How can a small protein grip a surface where charged and polar groups, which are costly to pull away from water, lie among aromatic and aliphatic side chains? That is the problem posed by this patch of helices and loops on a GDSL esterase/lipase from Triticeae. The starting design is a 63-residue minibinder built from β-strands.

Target sequence: MVQELIAEGAVDLIVPGVMPTGCFPVYLNMLDMPAHEYGARSGCIRQYNTFSWVHNAHLKRALEKLRPKYPNVRIIYGDYYTPVVQFMLQPEKFGFYKQLPRACCGAPGSVAKAAYNFNVTAKCGEPGATACADPTTHWSWDGIHLTEAAYGHIARGWLYGPFADQPIVQSS

Starting binder: SDVREVVADSPDVSVRVSRDRDGHLRVIQRLRDGDRLIVRRRRAPPDSLVIVDPDGNVAILRR

A model of the two together, with the target as the first chain:
């Protein structure tokens, strides 16, 4: 993919990593892990986040190896992982709901997991699901996808830092 | 002698990296949950890269 785009004349490429899926309401609602598998500060499922982190580590190494082959192309790692973990660790810094991650659009699941607002039988857009009054206070739209507000924070982090290994807008 | 480096240290997780006598990396991740301590030990080739996320999760990359 990347090498084909360069051959077609691309000179700036942003290659996004994967998000920390252990933070997502869909998985937090559907899974029960031993207590030590939840980050005490983040609340995220460690095993799922570790899988994403390993993928991103491999991707970053692959991009490091690729850059010398194309010295006139900016190959930029776009970090989706770190900002979403920060949404969980420091939600108030982004204007987000301070407690457990809550899907803006959805329905309560089981009683024990109702706070996540994800229910596989009443997903966003289905009967029984409702949208929250203010999506700007939520980073999760439907328990699977991010809100516009969350994407906005990430995109600014790619443009100006710190969520890219070289910010897209640089004072060189 | 072994050189120990603390890579992450928080109330619920610590990650320590050291080298044994033949140069292999030893990565020890300790996960705390109240009174419980779960210890995960990994051994990796000498030129491996250890990358730790903000929450103490560990990736080990081999050359």
């Amino acid at each position: 993919m990347v090498q084909e785009l360069i051959a077609e004349g691309a000179v700036d490429l942003i290659v996004p990593g994967v998000m920390p899926t252990g933070c997502f309401p869909v998985y937090l609602n559907m899974l029960d892990m031993p207590a030590h598998e939840y980050g005490a500060r983040s609340g995220c499922i460690r095993q799922y986040n570790t899988f994403s982190w390993v993928h991103n580590a491999h991707l970053k190494r692959a991009l490091e190896k690729l850059r010398p082959k194309y010295p006139n192309v900016r190959i930029i790692y776009g970090d989706y992982y770190t900002p979403v973990v920060q949404f969980m660790l420091q939600p108030e810094k982004f204007g987000f709901y301070k407690q457990l991650p809550r899907a803006c659009c959805g329905a309560p699941g089981s009683v024990a997991k109702a706070a996540y607002n994800f229910n596989v039988t009443a997903k966003c857009g289905e009967p029984g699901a409702t949208a929250c009054a203010d999506p700007t206070t939520h980073w999760s739209w439907d328990g699977i996808h991010l809100t516009e507000a969350a994407y906005g924070h990430i995109a600014r982090g790619w443009l100006y830092g710190p969520f890219a290994d070289q910010p897209i807008v640089q004072s060189s | 002698s072994d050189v120990r480096e603390v890579v992450a240290d928080s109330p619920d997780v610590s990650v320590r990296v050291s080298r044994d006598r033949d140069g292999h990396l030893r990565v020890i991740q300790r996960l705390r949950d109240g009174d419980r301590l779960i210890v995960r030990r990994r051994r990796a080739p000498p030129d491996s890269l250890v990358i730790v996320d903000p929450d103490g999760n560990v990736a080990i990359l081999r050359r």

All structures and binding outcomes here come from a structure prediction model, and none is measured. Substitutions are always in the binder, and each variant is compared with its parent, the best design so far.

## D53→M

What happens when D53→M replaces an acid in strand 5 with a flexible, nonpolar side chain?

Prediction: The variant is less likely to bind, by the model. Neither it nor the starting design is placed reliably on the target, so contacts cannot say why.

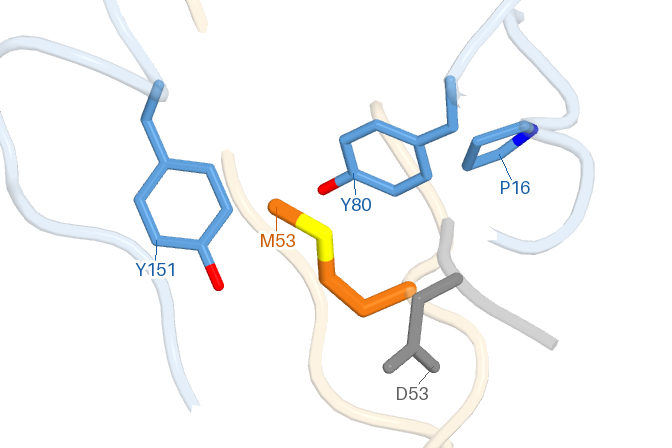
D53→M near target P16, Y80 and Y151, with the parent laid onto the new pose, the old side chain gray, the new one orange and target residues blue. Throughout, dashed lines are the polar contacts of just the one model drawn; a bond that most other predictions lack is treated as absent in the text.

## L31→A

How does the binder respond when L31→A trims a strand 3 leucine to a methyl group?

Prediction: Binding becomes less likely. The pose stays uncertain, though alanine's modest preference for strands may play a part.

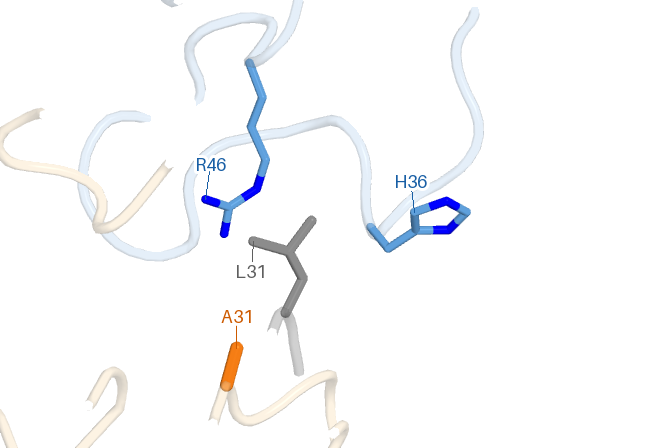
L31→A beside target H36 and R46.

## D53→A/V58→M

What if D53→A/V58→M removes the strand 5 acid and lengthens a side chain in strand 6?

Prediction: The model rates the pair less likely to bind. There are no dependable contacts to inspect, and the two effects cannot be separated.

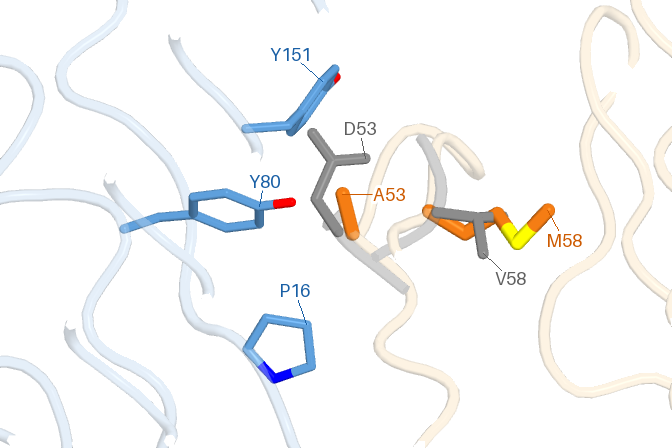
D53→A/V58→M near target P16, Y80 and Y151, with the parent overlaid on the new pose.

## N57→D

What does N57→D do by turning a strand 6 amide into a similarly sized acid?

Prediction: It lowers the modelled chance of binding. The added charge or lost hydrogen-bond donor could matter, but the placement is too uncertain to tell.

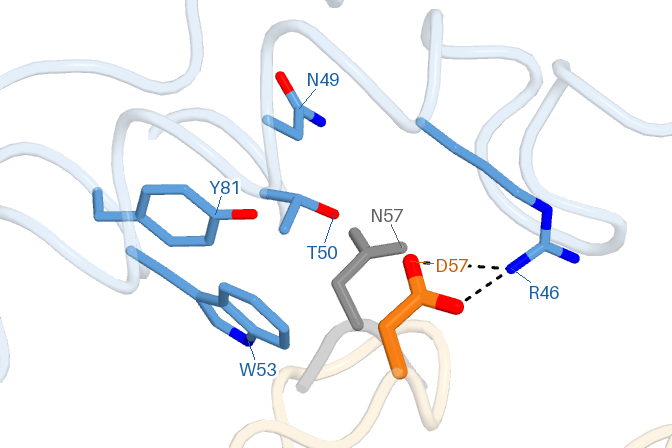
N57→D among target R46, N49, T50, W53 and Y81.

## D2→R

Does reversing a loop charge near the N-terminus, D2→R, make a difference?

Prediction: This variant is less likely to bind. The model finds no clear pose, leaving the decline unexplained.

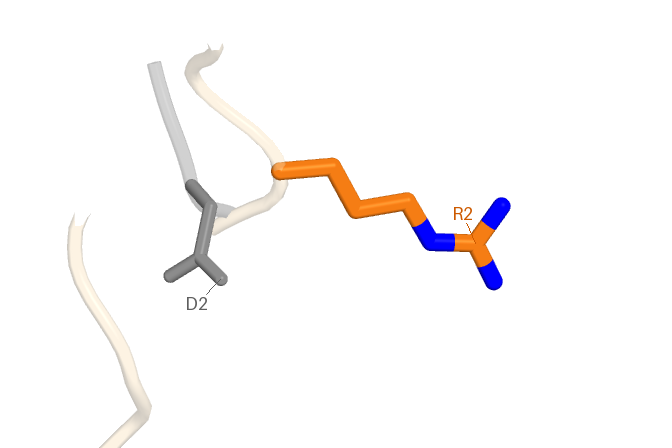
D2→R, with no target residue close enough to draw.

## D55→S

What follows when D55→S exchanges a loop carboxylate for a small, neutral hydroxyl?

Prediction: By the model, binding is less likely. The acid may be useful here, although no trustworthy contacts show how.

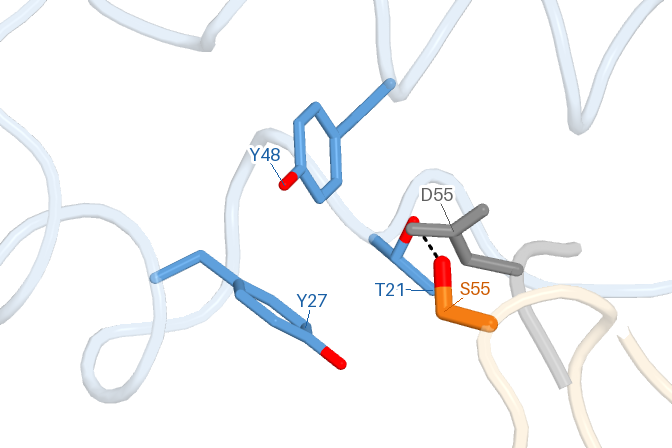
D55→S near target T21, Y27 and Y48, with the parent superimposed on the new pose.

## L61→N

How does strand 6 take L61→N, a polar side chain in place of a hydrophobic one?

Prediction: The computed likelihood of binding falls. With the pose unresolved, lost nonpolar packing is only a guess.

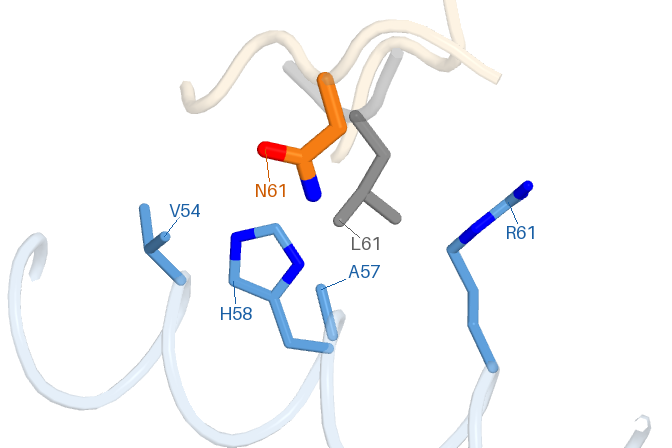
Binder L61→N near target V54, A57, H58 and R61.

## L61→Y

And what about an aromatic ring at the same position, L61→Y?

Prediction: It too is less likely to bind, again without a reliable placement. Together, the two variants suggest that leucine's size and aliphatic character suit this position.

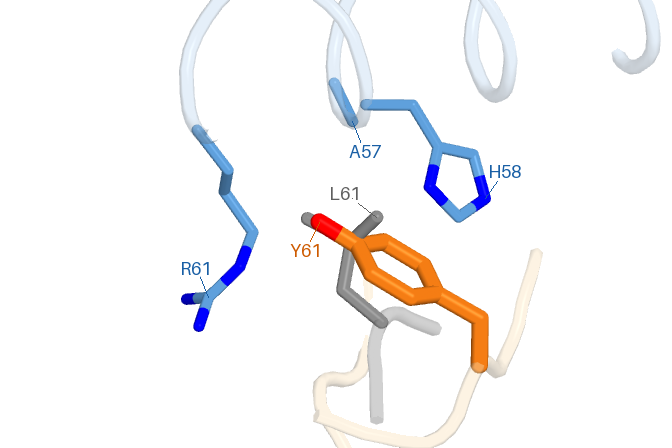
Binder L61→Y near target A57, H58 and R61.

## I51→P

What happens when I51→P puts proline into strand 5?

Prediction: The model judges binding less likely. No firm contacts emerge, but proline lacks a backbone NH and may disturb strand pairing.

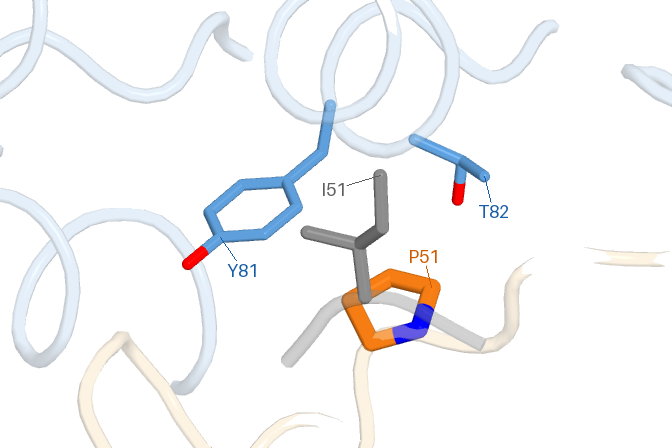
I51→P near target Y81 and T82, with the parent overlaid on the new pose.

## D53→E/A59→P

How does D53→E/A59→P fare, with a longer acid in strand 5 and a proline in strand 6?

Prediction: It is less likely to bind, so the starting design remains the parent. The pose is still unsettled. Proline could distort the strand, but every variant replacing binder D53 has also fared worse, so either substitution may be responsible.

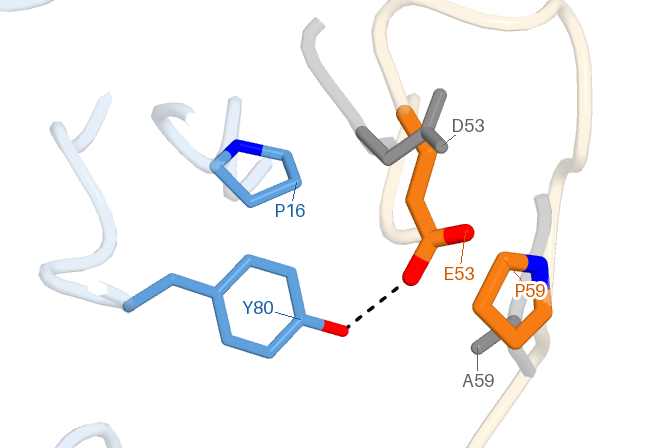
D53→E/A59→P near target P16 and Y80, with the parent laid onto the new pose.

## R62→P

What does proline do in the C-terminal loop, as R62→P?

Prediction: The variant is more likely to bind, by the model, and becomes the parent. The binder now takes a defined pose, in which its P62 makes a backbone hydrogen bond to target R61. Proline may stiffen the tail, and removing a positive charge may ease the approach to that arginine.

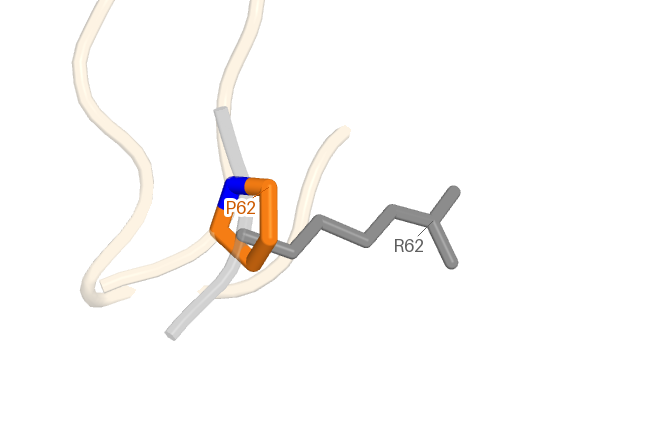
R62→P, with no target residue near enough to be shown.

## I38→S

What if I38→S makes a strand 4 side chain small and polar?

Prediction: Binding is less likely, and isoleucine stays. The parent's I38 rests against target H36, whereas with serine the model no longer places the binder confidently. The histidine ring probably needs more nonpolar surface than serine offers.

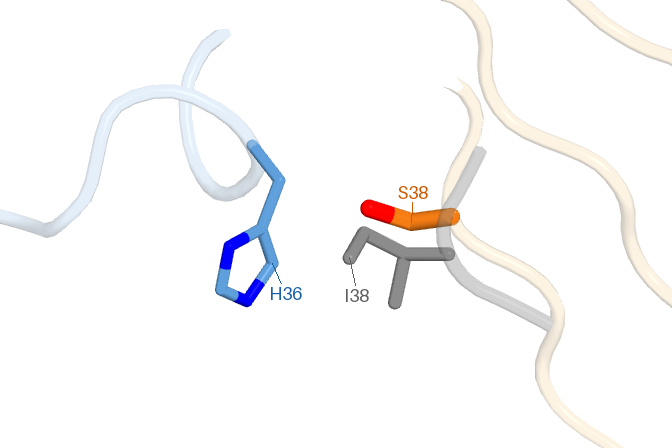
I38→S beside target H36.

## D9→E/L49→F

What comes of D9→E/L49→F, a longer acid in strand 1 and an aromatic ring in strand 5?

Prediction: The variant is about as likely to bind as the parent, which is kept. Neither acid at binder position 9 holds a steady target contact. Binder F49 lies against target R61, which leucine only grazes, but the closer contact brings no evident gain for the pair.

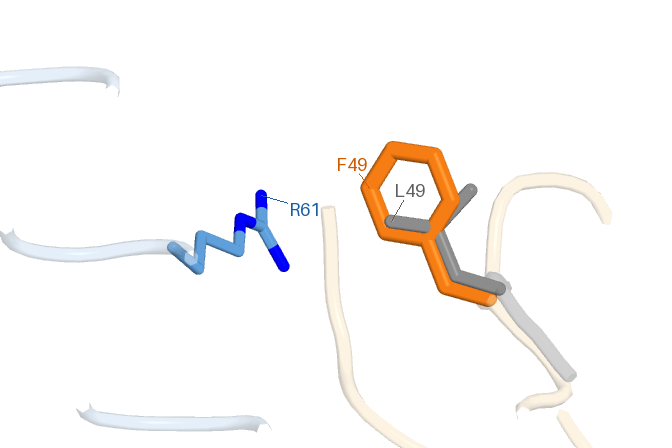
L49→F beside target R61.

## D55→E

Does one extra methylene in a loop acid, D55→E, matter?

Prediction: The model finds this variant less likely to bind, and it is dropped. Binder D55 makes a hydrogen bond to target S42 and a backbone hydrogen bond to target R46; with glutamate, the pose becomes uncertain. Since the charge is unchanged, the extra length may fit poorly in this parent's loop.

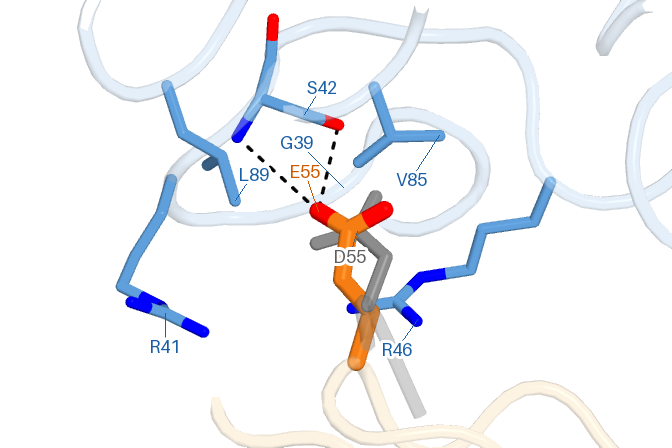
D55→E among target G39, R41, S42, R46, V85 and L89.

## I51→Y

How does strand 5 respond when I51→Y swaps a branched side chain for a phenol ring?

Prediction: Binding becomes far more likely, and this variant is the new parent. Like isoleucine, binder Y51 packs against target W53 and makes a backbone hydrogen bond to it, but it also reaches target A57. Broader coverage of this nonpolar helix face plausibly explains the gain, which comes despite losing the bond between binder P62 and target R61.

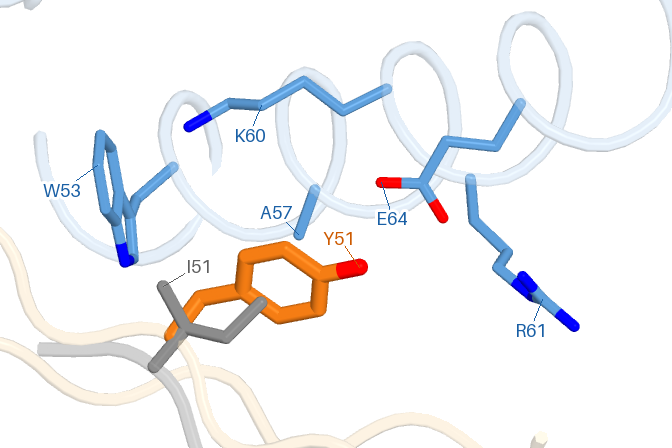
I51→Y with target W53, A57, K60, R61 and E64.

## V13→S

What is the effect of V13→S, which puts a hydroxyl in strand 2?

Prediction: The variant is less likely to bind and is set aside. Both side chains only brush target R46, so contacts do not explain the result. Valine may support the strand better.

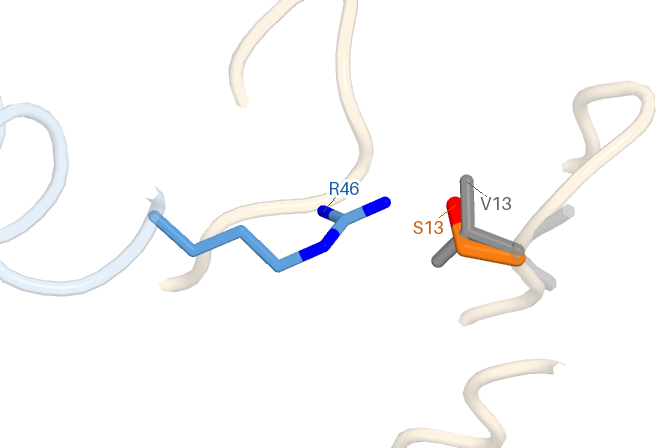
V13→S beside target R46.

## R32→K/N57→S

What do two charge-preserving substitutions, R32→K/N57→S, do in strands 3 and 6?

Prediction: They make binding far less likely, by the model, and neither is kept. In the parent, N57 hydrogen-bonds to target R46 and packs against target R46 and T50, while binder R32 has no lasting target contact. The variant has no reliable pose. Serine may be too short to replace asparagine, though the lysine could also contribute.

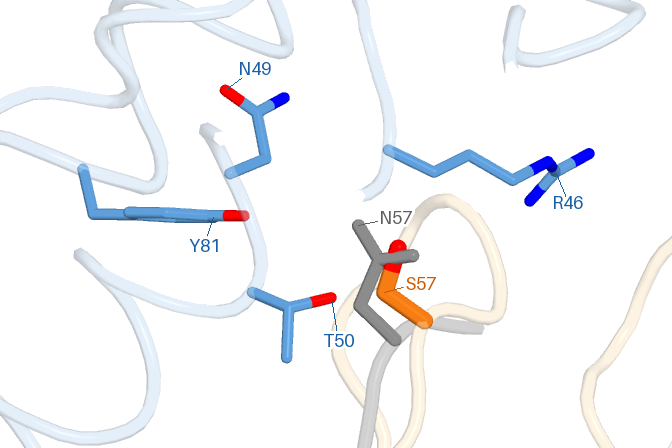
N57→S among target R46, N49, T50 and Y81.

## L31→I/R63→A

What happens when L31→I/R63→A moves a side-chain branch in strand 3 and trims the terminal arginine?

Prediction: The model rates the variant more likely to bind, and both substitutions carry forward. Binder R63 sits close to the like charge of target R61, whereas A63 makes a backbone hydrogen bond to that residue. Binder L31 packs against target R46, while I31 only skims it and target H36. Elsewhere, binder P54 gains a backbone hydrogen bond to target R41. Relief of repulsion is a plausible reason, but neither substitution is tested alone.

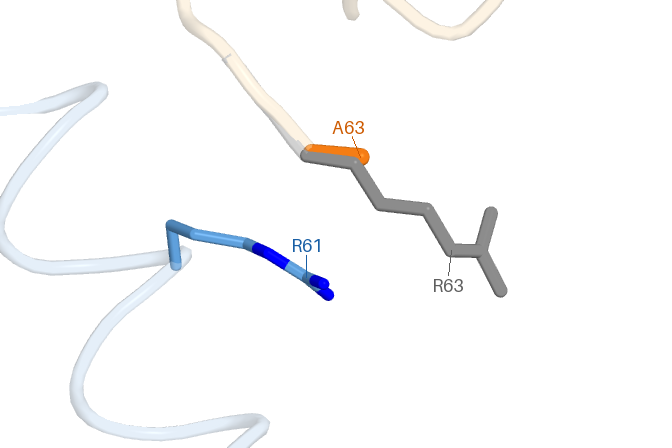
R63→A beside target R61.

## P54→L/D55→E

How does the longer loop acid fare when its neighbouring proline also changes, in P54→L/D55→E?

Prediction: The modelled likelihood of binding is about the same, and the parent stays. Binder P54 makes a backbone hydrogen bond to target R41 and packs against target V85, whereas L54 lightly touches target T82, V85, Q86 and L89. Binder E55 keeps the bonds to target S42 and R46.

Elsewhere, binder D9 gains a salt bridge and a backbone hydrogen bond to target R41, and binder P11 settles against that arginine. Binder N57 loses its hydrogen bond and packing with target R46. These shifts may cancel, and tolerance of glutamate appears to depend on the surrounding sequence.

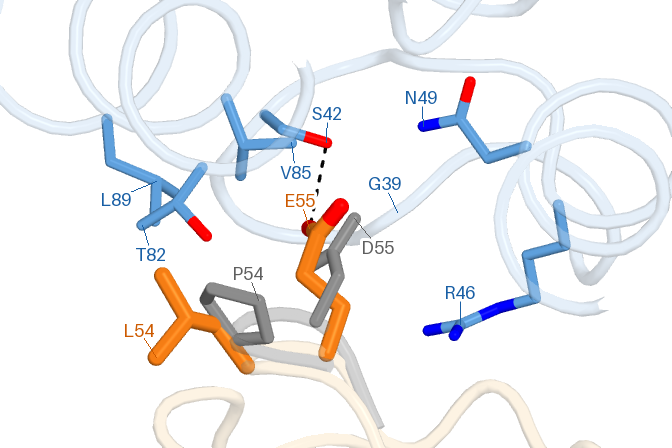
P54→L/D55→E with target G39, S42, R46, N49, T82, V85 and L89.

## What this target wants

The best design carries L31→I/I51→Y/R62→P/R63→A. By the model, it is far more likely to bind than the start, and its interface is confidently predicted.

Final binder: SDVREVVADSPDVSVRVSRDRDGHLRVIQRIRDGDRLIVRRRRAPPDSLVYVDPDGNVAILPA

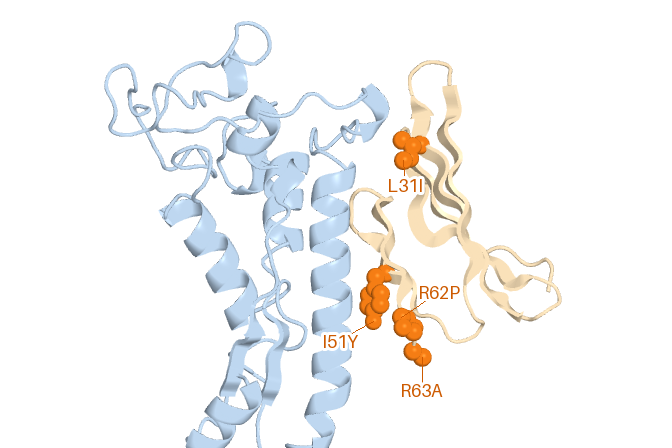
The whole final complex, with the target pale blue, the binder pale orange and side chains that differ from the start as orange spheres.

The predictions favor nonpolar coverage of a target helix by binder strands 5 and 6. The clearest preference is for tyrosine at binder position 51, spanning target W53 and A57. Beside it, binder A59 meets target V54, binder L61 meets target A57 and H58, and binder L49 lies along target R61. Farther away, a hydrophobic side chain such as binder I38 suits target H36.

Around this core, they favor short polar side chains. Binder D53 packs against target W53 and hydrogen-bonds to target Y81, binder D55 bonds to target S42 and R46, and binder N57 also bonds to target R46. Salt bridges from binder D12 to target R46 and from binder R40 to target E37 add complementary charge, though no variant tests them.

Near target R61, the predictions favor a tail without arginines, here binder P62 and A63. They argue against proline within strands 5 and 6, against shrinking the hydrophobic residues at binder positions 13, 31 and 38, and against assuming that a similar polar residue can stand in at binder position 53, 55 or 57.